Scientist: One glutamate on this target sits right beside a patch of leucines and a valine, a charge at the edge of a greasy helical surface. The protein is a putative PIN family toxin component of a toxin-antitoxin system from Bacteroidota.

Its sequence is: MKNKFFVFDTNTLISASIAYTSNPKKAVDKARRVGKLLFSNETLNELSLVLMRRKFDKYISLEDRLVYLQRVEKEATIRVTTSNFTDCRDVKDNIFLNLAFDWNAECIISGDTDLLILNPFKEIPIITPTQFLEQYS

The starting 65-residue minibinder is: QEPSDFFQQMMASFELGQEDFLRRFAKRNPEIFKDFIKDLRRYEKTHPDLNKKAVEFFKEVYKNL

Here is the predicted structure of the unmutated complex.
């Protein structure tokens, strides 16, 4: 059976960590059931740095953020990227395009308008968590 | 094998003085903490610049679980 790869942007993964009944959380859980969450070292490092910001202290405890990070890293499929796309207005977001293209991801799941406007990217869908849940019912 | 981001955040928490938090974390998450200790022991041998006070602290916490 061919493995399906799914790329989530950082904010979607953080939203999933905040609320376990949200569409981001449901999308992450579904992607794990039907395939694998795809990461690069760059996308994991961004998740770690953003997740540990003090602004999240009032939404999720430090303990729950560390547990979440550990779970994500344990279950991640980690790949090295070589592409250097520049299509994103925010330069840091190109890491998601590089990853998805280099490793033939099924889609990129994001709520970021700057990513979503690029849909489809080299025939890779860029869709919201809600659209992902509707498409993979 | 490079240390995970999780491992690095645990070490950083010690360096920030969050020892009481780390003791509670270990008690509430013993399986995660066991995995962390396995990594700590492995990296002790391959990363001589690890914070030795952090290593001593985490080993003491594990011994008392």
């Amino acid at each position: 059976m061919k493995n399906k790869f799914f790329v989530f942007d950082t904010n979607t993964l953080i939203s999933a960590s905040i609320a376990y009944t949200s569409n981001p959380k449901k999308a992450v859980d579904k992607a794990r059931r039907v395939g694998k969450l795809l990461f690069s070292n760059e996308t994991l490092n961004e998740l770690s740095l953003v997740l540990m910001r003090r602004k999240f202290d009032k939404y999720i405890s430090l303990e729950d953020r560390l547990v979440y990070l550990q779970r994500v890293e344990k279950e991640a499929t980690i790949r090295v990227t070589t592409s250097n796309f520049t299509d994103c207005r925010d330069v840091k977001d190109n890491i998601f395009l590089n990853l998805a293209f280099d490793w033939n991801a099924e889609c990129i799941i994001s709520g970021d308008t700057d990513l979503l406007i690029l849909n489809p990217f080299k025939e890779i869908p860029i869709i919201t968590p809600t659209q992902f849940l509707e498409q993979y019912s | 094998q490079e240390p995970s981001d999780f491992f690095q955040q645990m070490m950083a928490s010690f360096e920030l003085g969050q020892e009481d938090f780390l003791r509670r974390f270990a008690k509430r998450n013993p399986e995660i903490f066991k995995d962390f200790i396995k990594d700590l022991r492995r990296y002790e041998k391959t990363h001589p610049d690890l914070n030795k006070k952090a290593v001593e602290f985490f080993k003491e916490v594990y011994k008392n679980l």

How do they meet?

Colleague: The structures and outcomes here all come from a computational prediction, and real binding may differ. That glutamate is the target's E63, which forms a salt bridge with binder R28 and a hydrogen bond with binder N29. The binder's F6, F21, F25 and I32 cover the surface around target L62, L66, V67 and L69, while its D5 and Q9 lie against target S48.

Scientist: Is the F21→M + N29→L candidate likely to gain or lose affinity?

Colleague: Likely to lose a great deal, and it has no reliable placement on the target. Binder F21, in helix 2, normally rests on target L62, E63 and L66, and loop residue N29 hydrogen-bonds to E63. Methionine lacks the flat ring and leucine's side chain cannot make that bond, so either could be responsible. The starting sequence remains the working design.

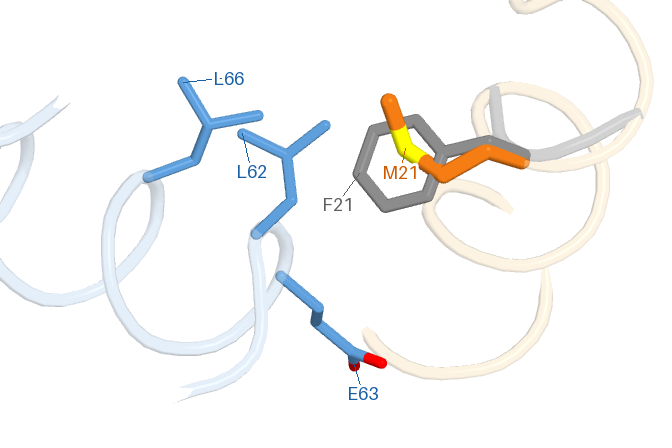
F21→M laid onto the earlier pose, with the old side chain gray, the new one orange, and target L62, E63 and L66 blue. Throughout, dashed lines are the polar contacts of just the one model drawn; a bond that most other predictions lack is treated as absent in the text.

Scientist: Is D5→F + L22→G an improvement or a regression?

Colleague: A predicted improvement, and both changes enter the working design. In helix 1, binder D5 hydrogen-bonds to the backbone of target N45 but puts a negative charge near target E73. Phenylalanine gives up that bond, keeps a backbone bond to E73 and lies against target N41, L44, N45, S48 and E73. Broader packing and less repulsion plausibly help. Binder position 22, in helix 2, has no lasting contact either way, though its share cannot be separated.

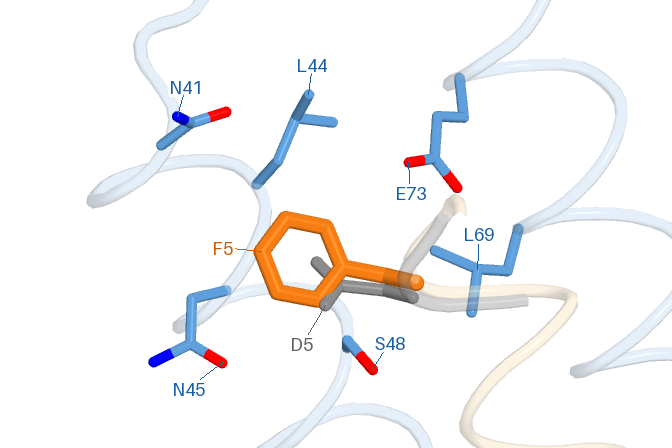
D5→F with target N41, L44, N45, S48, L69 and E73.

Scientist: What does I32→L do to affinity?

Colleague: Nothing discernible in the prediction, so I32 stays. Either side chain reaches from binder helix 3 to target V67 and Q70, as seems reasonable for hydrophobic isomers. Elsewhere, binder Q9 and N29 lose their hydrogen bonds, while binder M10 meets target L66 and binder R24 pairs with target E63, perhaps in compensation.

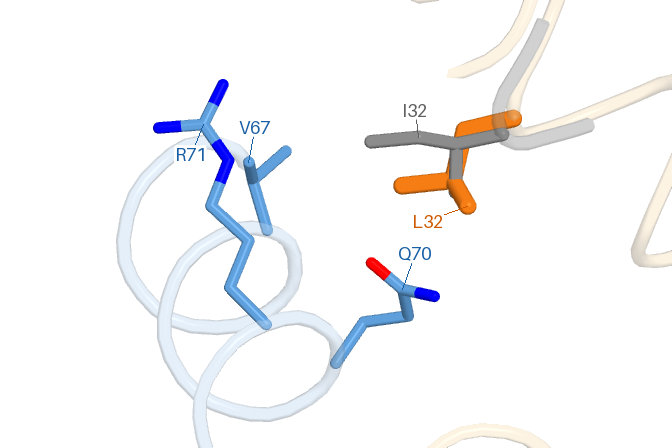
I32→L with target V67, Q70 and R71.

Scientist: Does F6→Y make this a weaker binder?

Colleague: Yes, it is predicted to be far weaker, and F6 stays. From binder helix 1, F6 rests on target L66 and Q70, with its backbone bonded to E73. With tyrosine the binder shifts, and the ring meets target L49 and M52, hydrogen-bonding to the L49 backbone. The added hydroxyl may make a competing arrangement accessible.

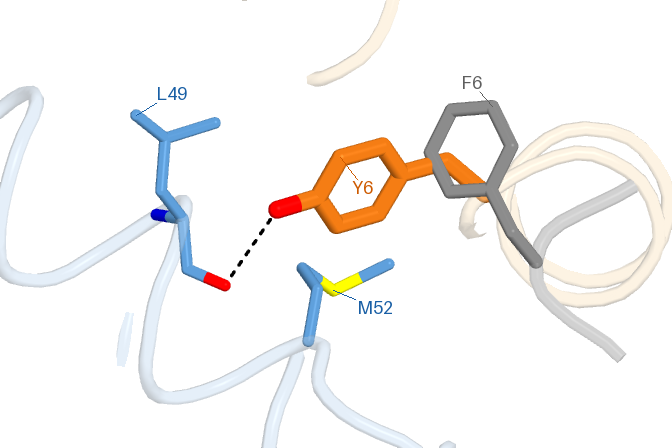
F6→Y with target L49 and M52, the old binder laid onto the new pose.

Scientist: Would F25→Y + D35→E gain or lose affinity?

Colleague: It would likely lose heavily, so neither is kept. Binder F25, in helix 2, sits against target E63 and V67, whereas D35, in helix 3, has no regular partner. The candidate finds no convincing docked position. A hydroxyl on an interface ring is the more obvious suspect, but the pair leaves that unproven.

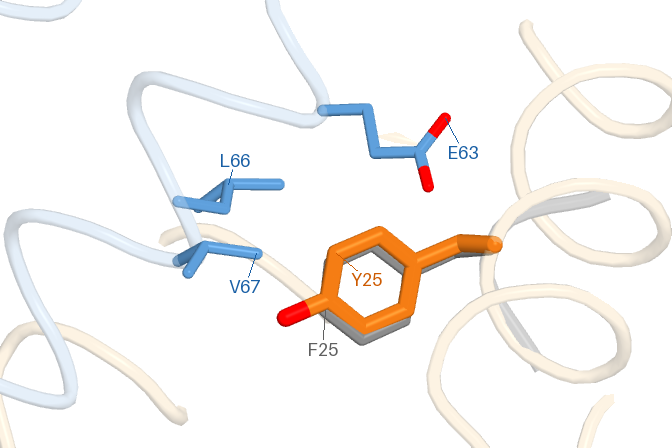
F25→Y with target E63, L66 and V67.

Scientist: Is F21→W a step forward or back?

Colleague: Neither; it is modelled on par, and F21 stays. Tryptophan still covers target L62 and L66 but leaves E63. Binder M10 and S13 pick up contacts with those leucines, and binder Q9 trades its hydrogen bond to target S48 for packing. There seems to be room for a larger ring, without any reward for it.

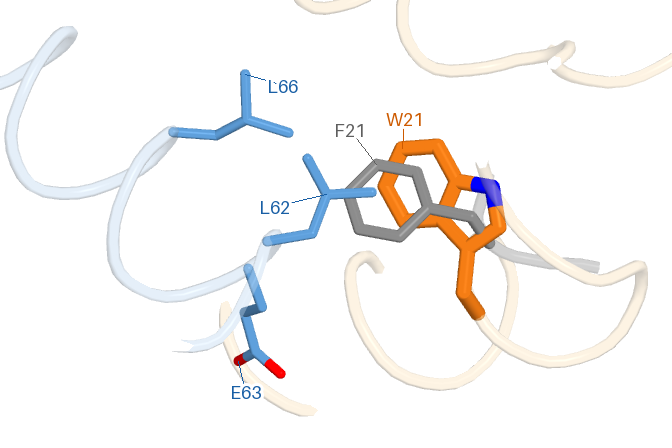
F21→W with target L62, E63 and L66.

Scientist: How does E2→K + L16→K affect affinity?

Colleague: Predicted affinity increases, and both are carried forward. E2, in the binder's opening loop, has no stable contact, while lysine there hydrogen-bonds to target N41. Its long side chain ends in a donor suited to an asparagine's oxygen. Binder position 16, in helix 1, stays off the target, but could contribute through overall charge or a more polar surface.

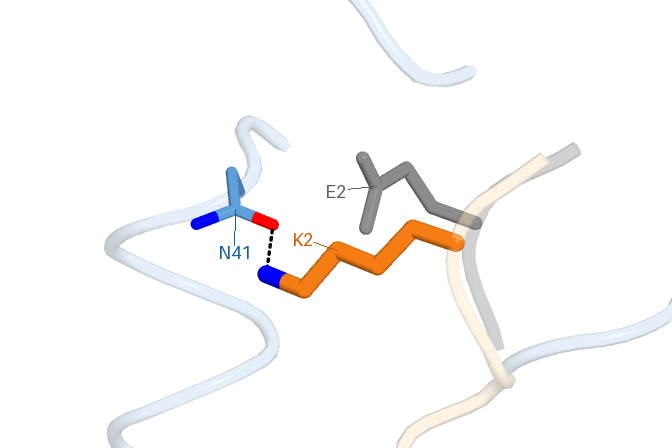
E2→K with target N41.

Scientist: Is the binder weaker with F6→Q + Q18→H?

Colleague: Yes, much weaker by prediction, so both are dropped. No dependable complex emerges. Glutamine replaces the binder ring that covers target L66 and Q70 with a flexible polar group, while binder Q18, in a loop, only grazes target R54 and L62 to begin with. Losing the ring is the likelier cause, though it is not isolated.

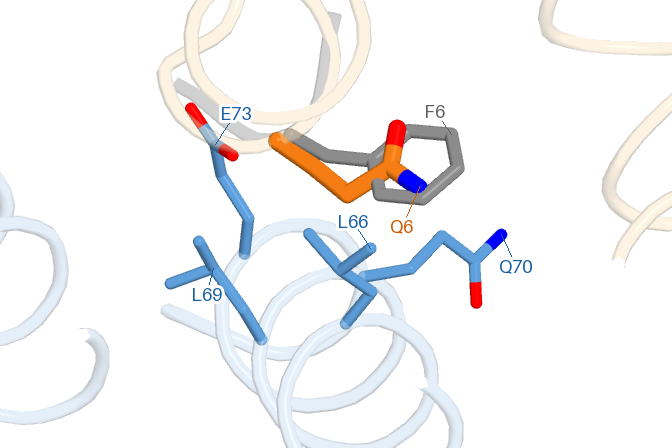
F6→Q with target L66, L69, Q70 and E73.

Scientist: Should we expect a gain or a loss from F25→Y + R28→K?

Colleague: A large loss is expected, and the working design stands. Tyrosine keeps the ring's contacts with target E63 and V67 and adds L66. Nearby in binder helix 2, lysine pairs with target D64 in place of arginine's partner, E63. The redirected salt bridge or the cost of burying a hydroxyl could be to blame; extra contact alone does not ensure a better result.

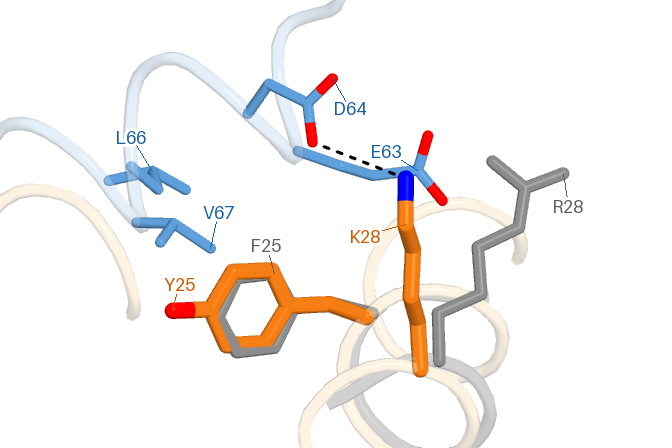
F25→Y + R28→K with target E63, D64, L66 and V67.

Scientist: Does F25→M + R28→L improve on the working design or fall behind?

Colleague: It falls far behind in the model and is set aside. The binder slides: its M25 meets target M52 and L66 instead of E63 and V67, its L28 lands on target S48, and its I32 leaves target Q70. The salt bridge to E63 is gone. Ring and charge together may be what holds helix 2 in register.

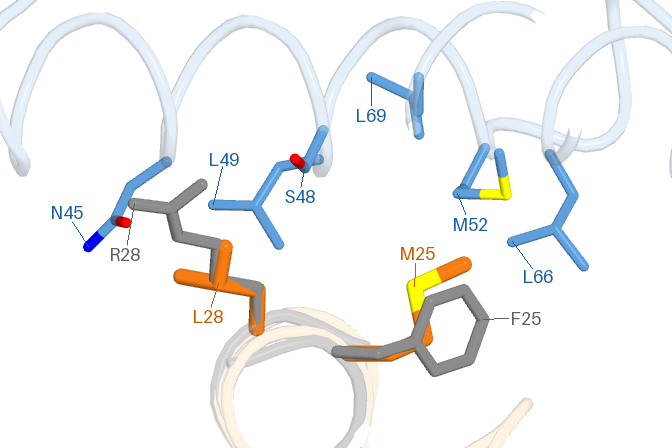
F25→M + R28→L with target N45, S48, L49, M52, L66 and L69, the old binder laid onto the new pose.

Scientist: What is the effect of E56→K?

Colleague: Computed affinity shows no clear change, so E56 stays. This position in binder helix 4 has no lasting contact with either charge, which probably explains the indifference.

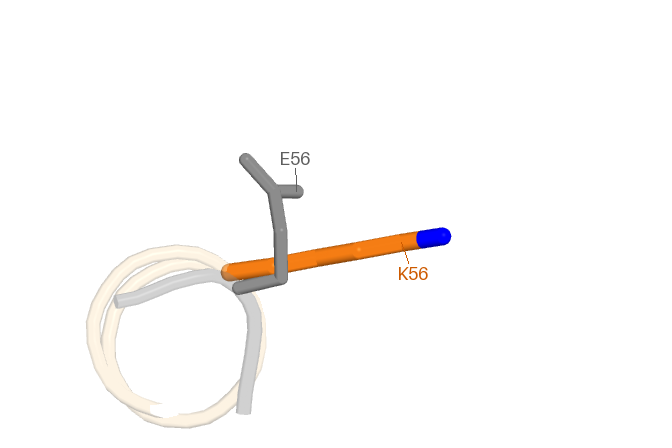
E56→K, with no target residue near enough to draw.

Scientist: Does F5→D weaken binding?

Colleague: Yes, the predicted weakening is large, and F5 stays. The ring's broad contact around target L44, S48 and E73 disappears, and the binder docks differently, with its aspartate against target R54. This reversal leaves binder G22 in place, so it isolates the value of phenylalanine in the working design. Aspartate probably suffers from both its small size and its repulsion of E73.

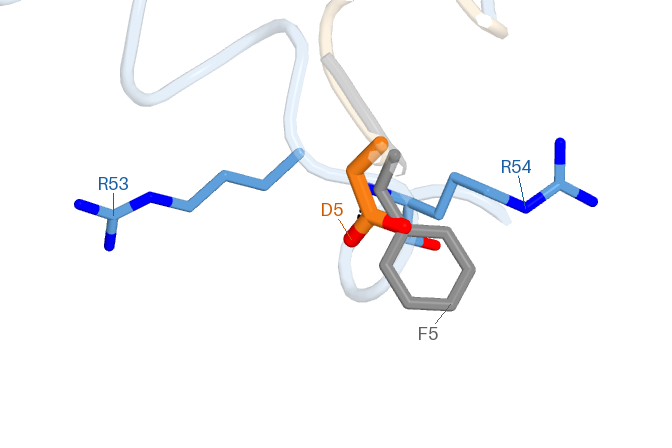
F5→D with target R53 and R54, the old binder laid onto the new pose.

Scientist: Is S13→V likely to gain or lose affinity?

Colleague: Likely to gain, and it joins the working design. Serine in binder helix 1 has no consistent partner, and valine just brushes target L66. Binder F6 now also reaches target L69, and binder F25 reaches L66 as binder Q9 leaves it. Valine's own contact seems too light to explain the gain, but a small hydrophobic neighbour may help the rings settle.

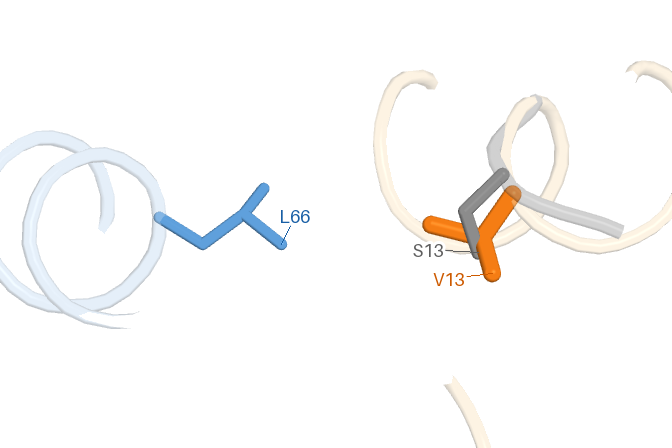
S13→V with target L66.

Scientist: On this new background, is E56→K an improvement or a regression?

Colleague: Neither; it is again predicted on par and is not kept. Binder position 56 still has no settled partner on the target, whichever residue it holds.

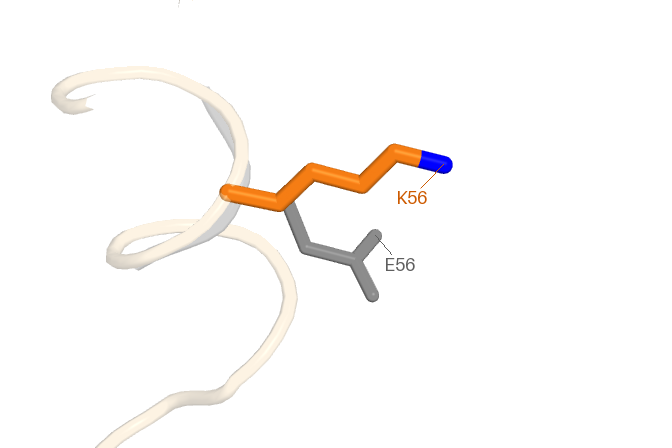
E56→K, with no target residue within drawing distance.

Scientist: How does affinity respond to E31→D?

Colleague: No discernible effect is predicted, and E31 stays. The change shortens a side chain in binder helix 3 while preserving its charge, and neither version engages the target consistently.

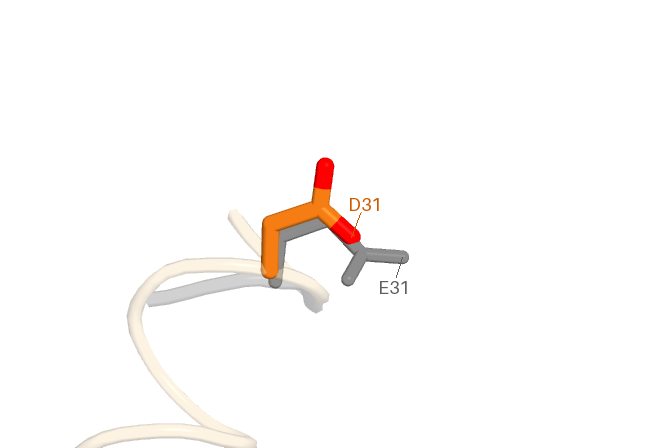
E31→D, with no target residue close enough to show.

Scientist: Does R24→K give a weaker binder?

Colleague: Not weaker, just equivalent in the model, so R24 stays. This arginine in binder helix 2 can reach target E63, as in the I32→L candidate, but it has no persistent contact in the working design, and neither does lysine.

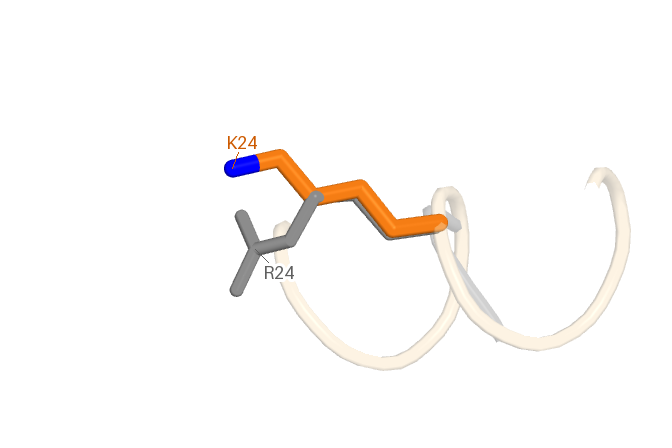
R24→K, with no target residue near enough to appear.

Scientist: Would I32→H gain affinity or lose it?

Colleague: It would likely lose, so I32 is retained. Histidine still lies on target V67 and Q70 and adds a backbone hydrogen bond to Q70. Binder V13 reaches target L62, binder R24 pairs with target E63, and binder N29 meets target V67. However, the binder's Q9, F25 and R28 lose their packing on target L69, L66 and E63, respectively. A polar ring may suit the valine less well and loosen the surrounding fit.

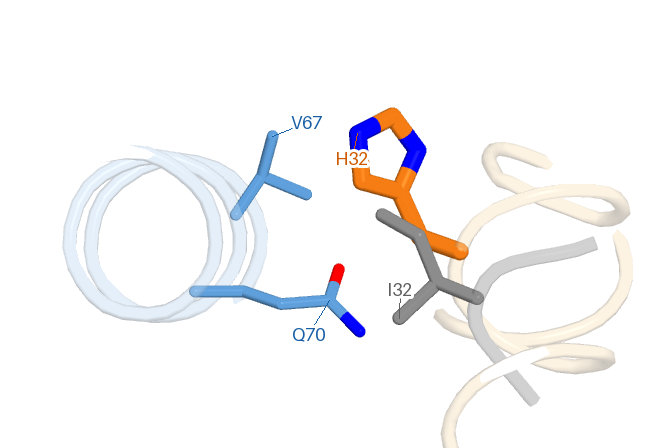
I32→H with target V67 and Q70.

Scientist: Is F6→Y + F25→L an advance or a regression?

Colleague: A large predicted regression, and neither is adopted. Here binder Y6 keeps phenylalanine's contacts with target L66, L69, Q70 and E73, so tyrosine can fit. Binder L25, though, only skims target E63 and V67 and misses L66, and binder R28 loses its hold on E63. Binder Q9 swaps its hydrogen bond to target S48 for packing, while binder M10 and V13 gain target L66 and L62. Leucine may be too small, but F6→Y also fares badly alone, so either could contribute.

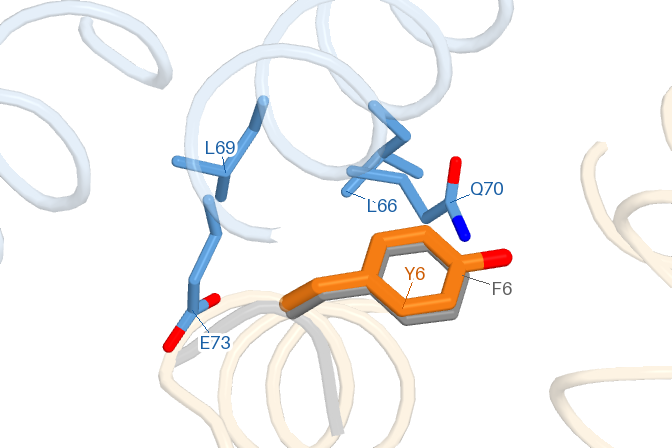
F6→Y with target L66, L69, Q70 and E73.

Scientist: What does S4→R do to affinity?

Colleague: The prediction shows no discernible effect, so S4 stays. Serine in the binder's opening loop hardly reaches target E73. Arginine lies against it but forms no salt bridge, which may be why the opposite charge brings no benefit.

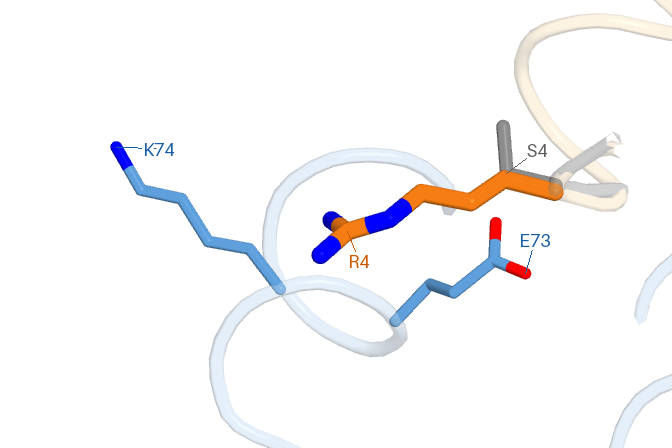
S4→R with target E73 and K74.

Scientist: Which design comes out best overall?

Colleague: The one carrying E2→K + D5→F + S13→V + L16→K + L22→G. It is predicted to bind far better than the start, with a confidently modelled interface.

Its sequence is: QKPSFFFQQMMAVFEKGQEDFGRRFAKRNPEIFKDFIKDLRRYEKTHPDLNKKAVEFFKEVYKNL

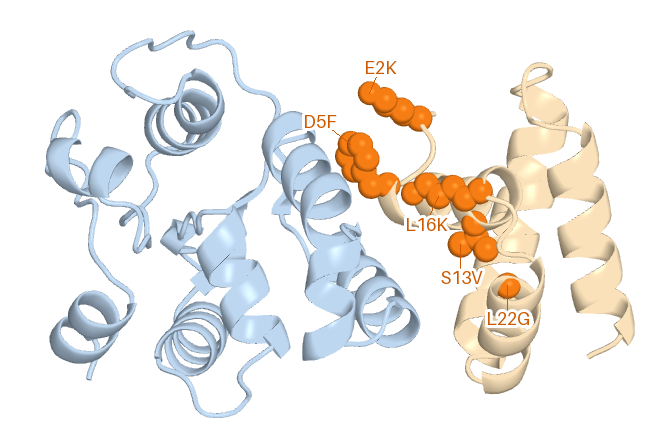
The whole final complex, with the target pale blue, the binder pale orange, and side chains that differ from the start as orange spheres.

Scientist: So what does this target want from a binder?

Colleague: The predictions favor aromatic, nonpolar cover across its helices: binder F5 between target L44, S48 and E73, binder F6 on target L66, L69 and Q70, and binder F21 and F25 across target L62, E63, L66 and V67. Binder position 21 also accepts tryptophan, position 32 prefers isoleucine or leucine to histidine, and position 13 does better with valine than serine.

Around that core, the favored design pairs binder R28 and N29 with target E63, binder Q9 with target S48, and binder K2 with target N41, though none of these is tested alone. Single changes at binder positions 4, 24, 31 and 56 make little difference. The predictions argue against aspartate at position 5, near target E73, and against more polar replacements for F6. They also favor leaving F25 and R28 intact, since every candidate altering either does far worse, although always with a second change alongside.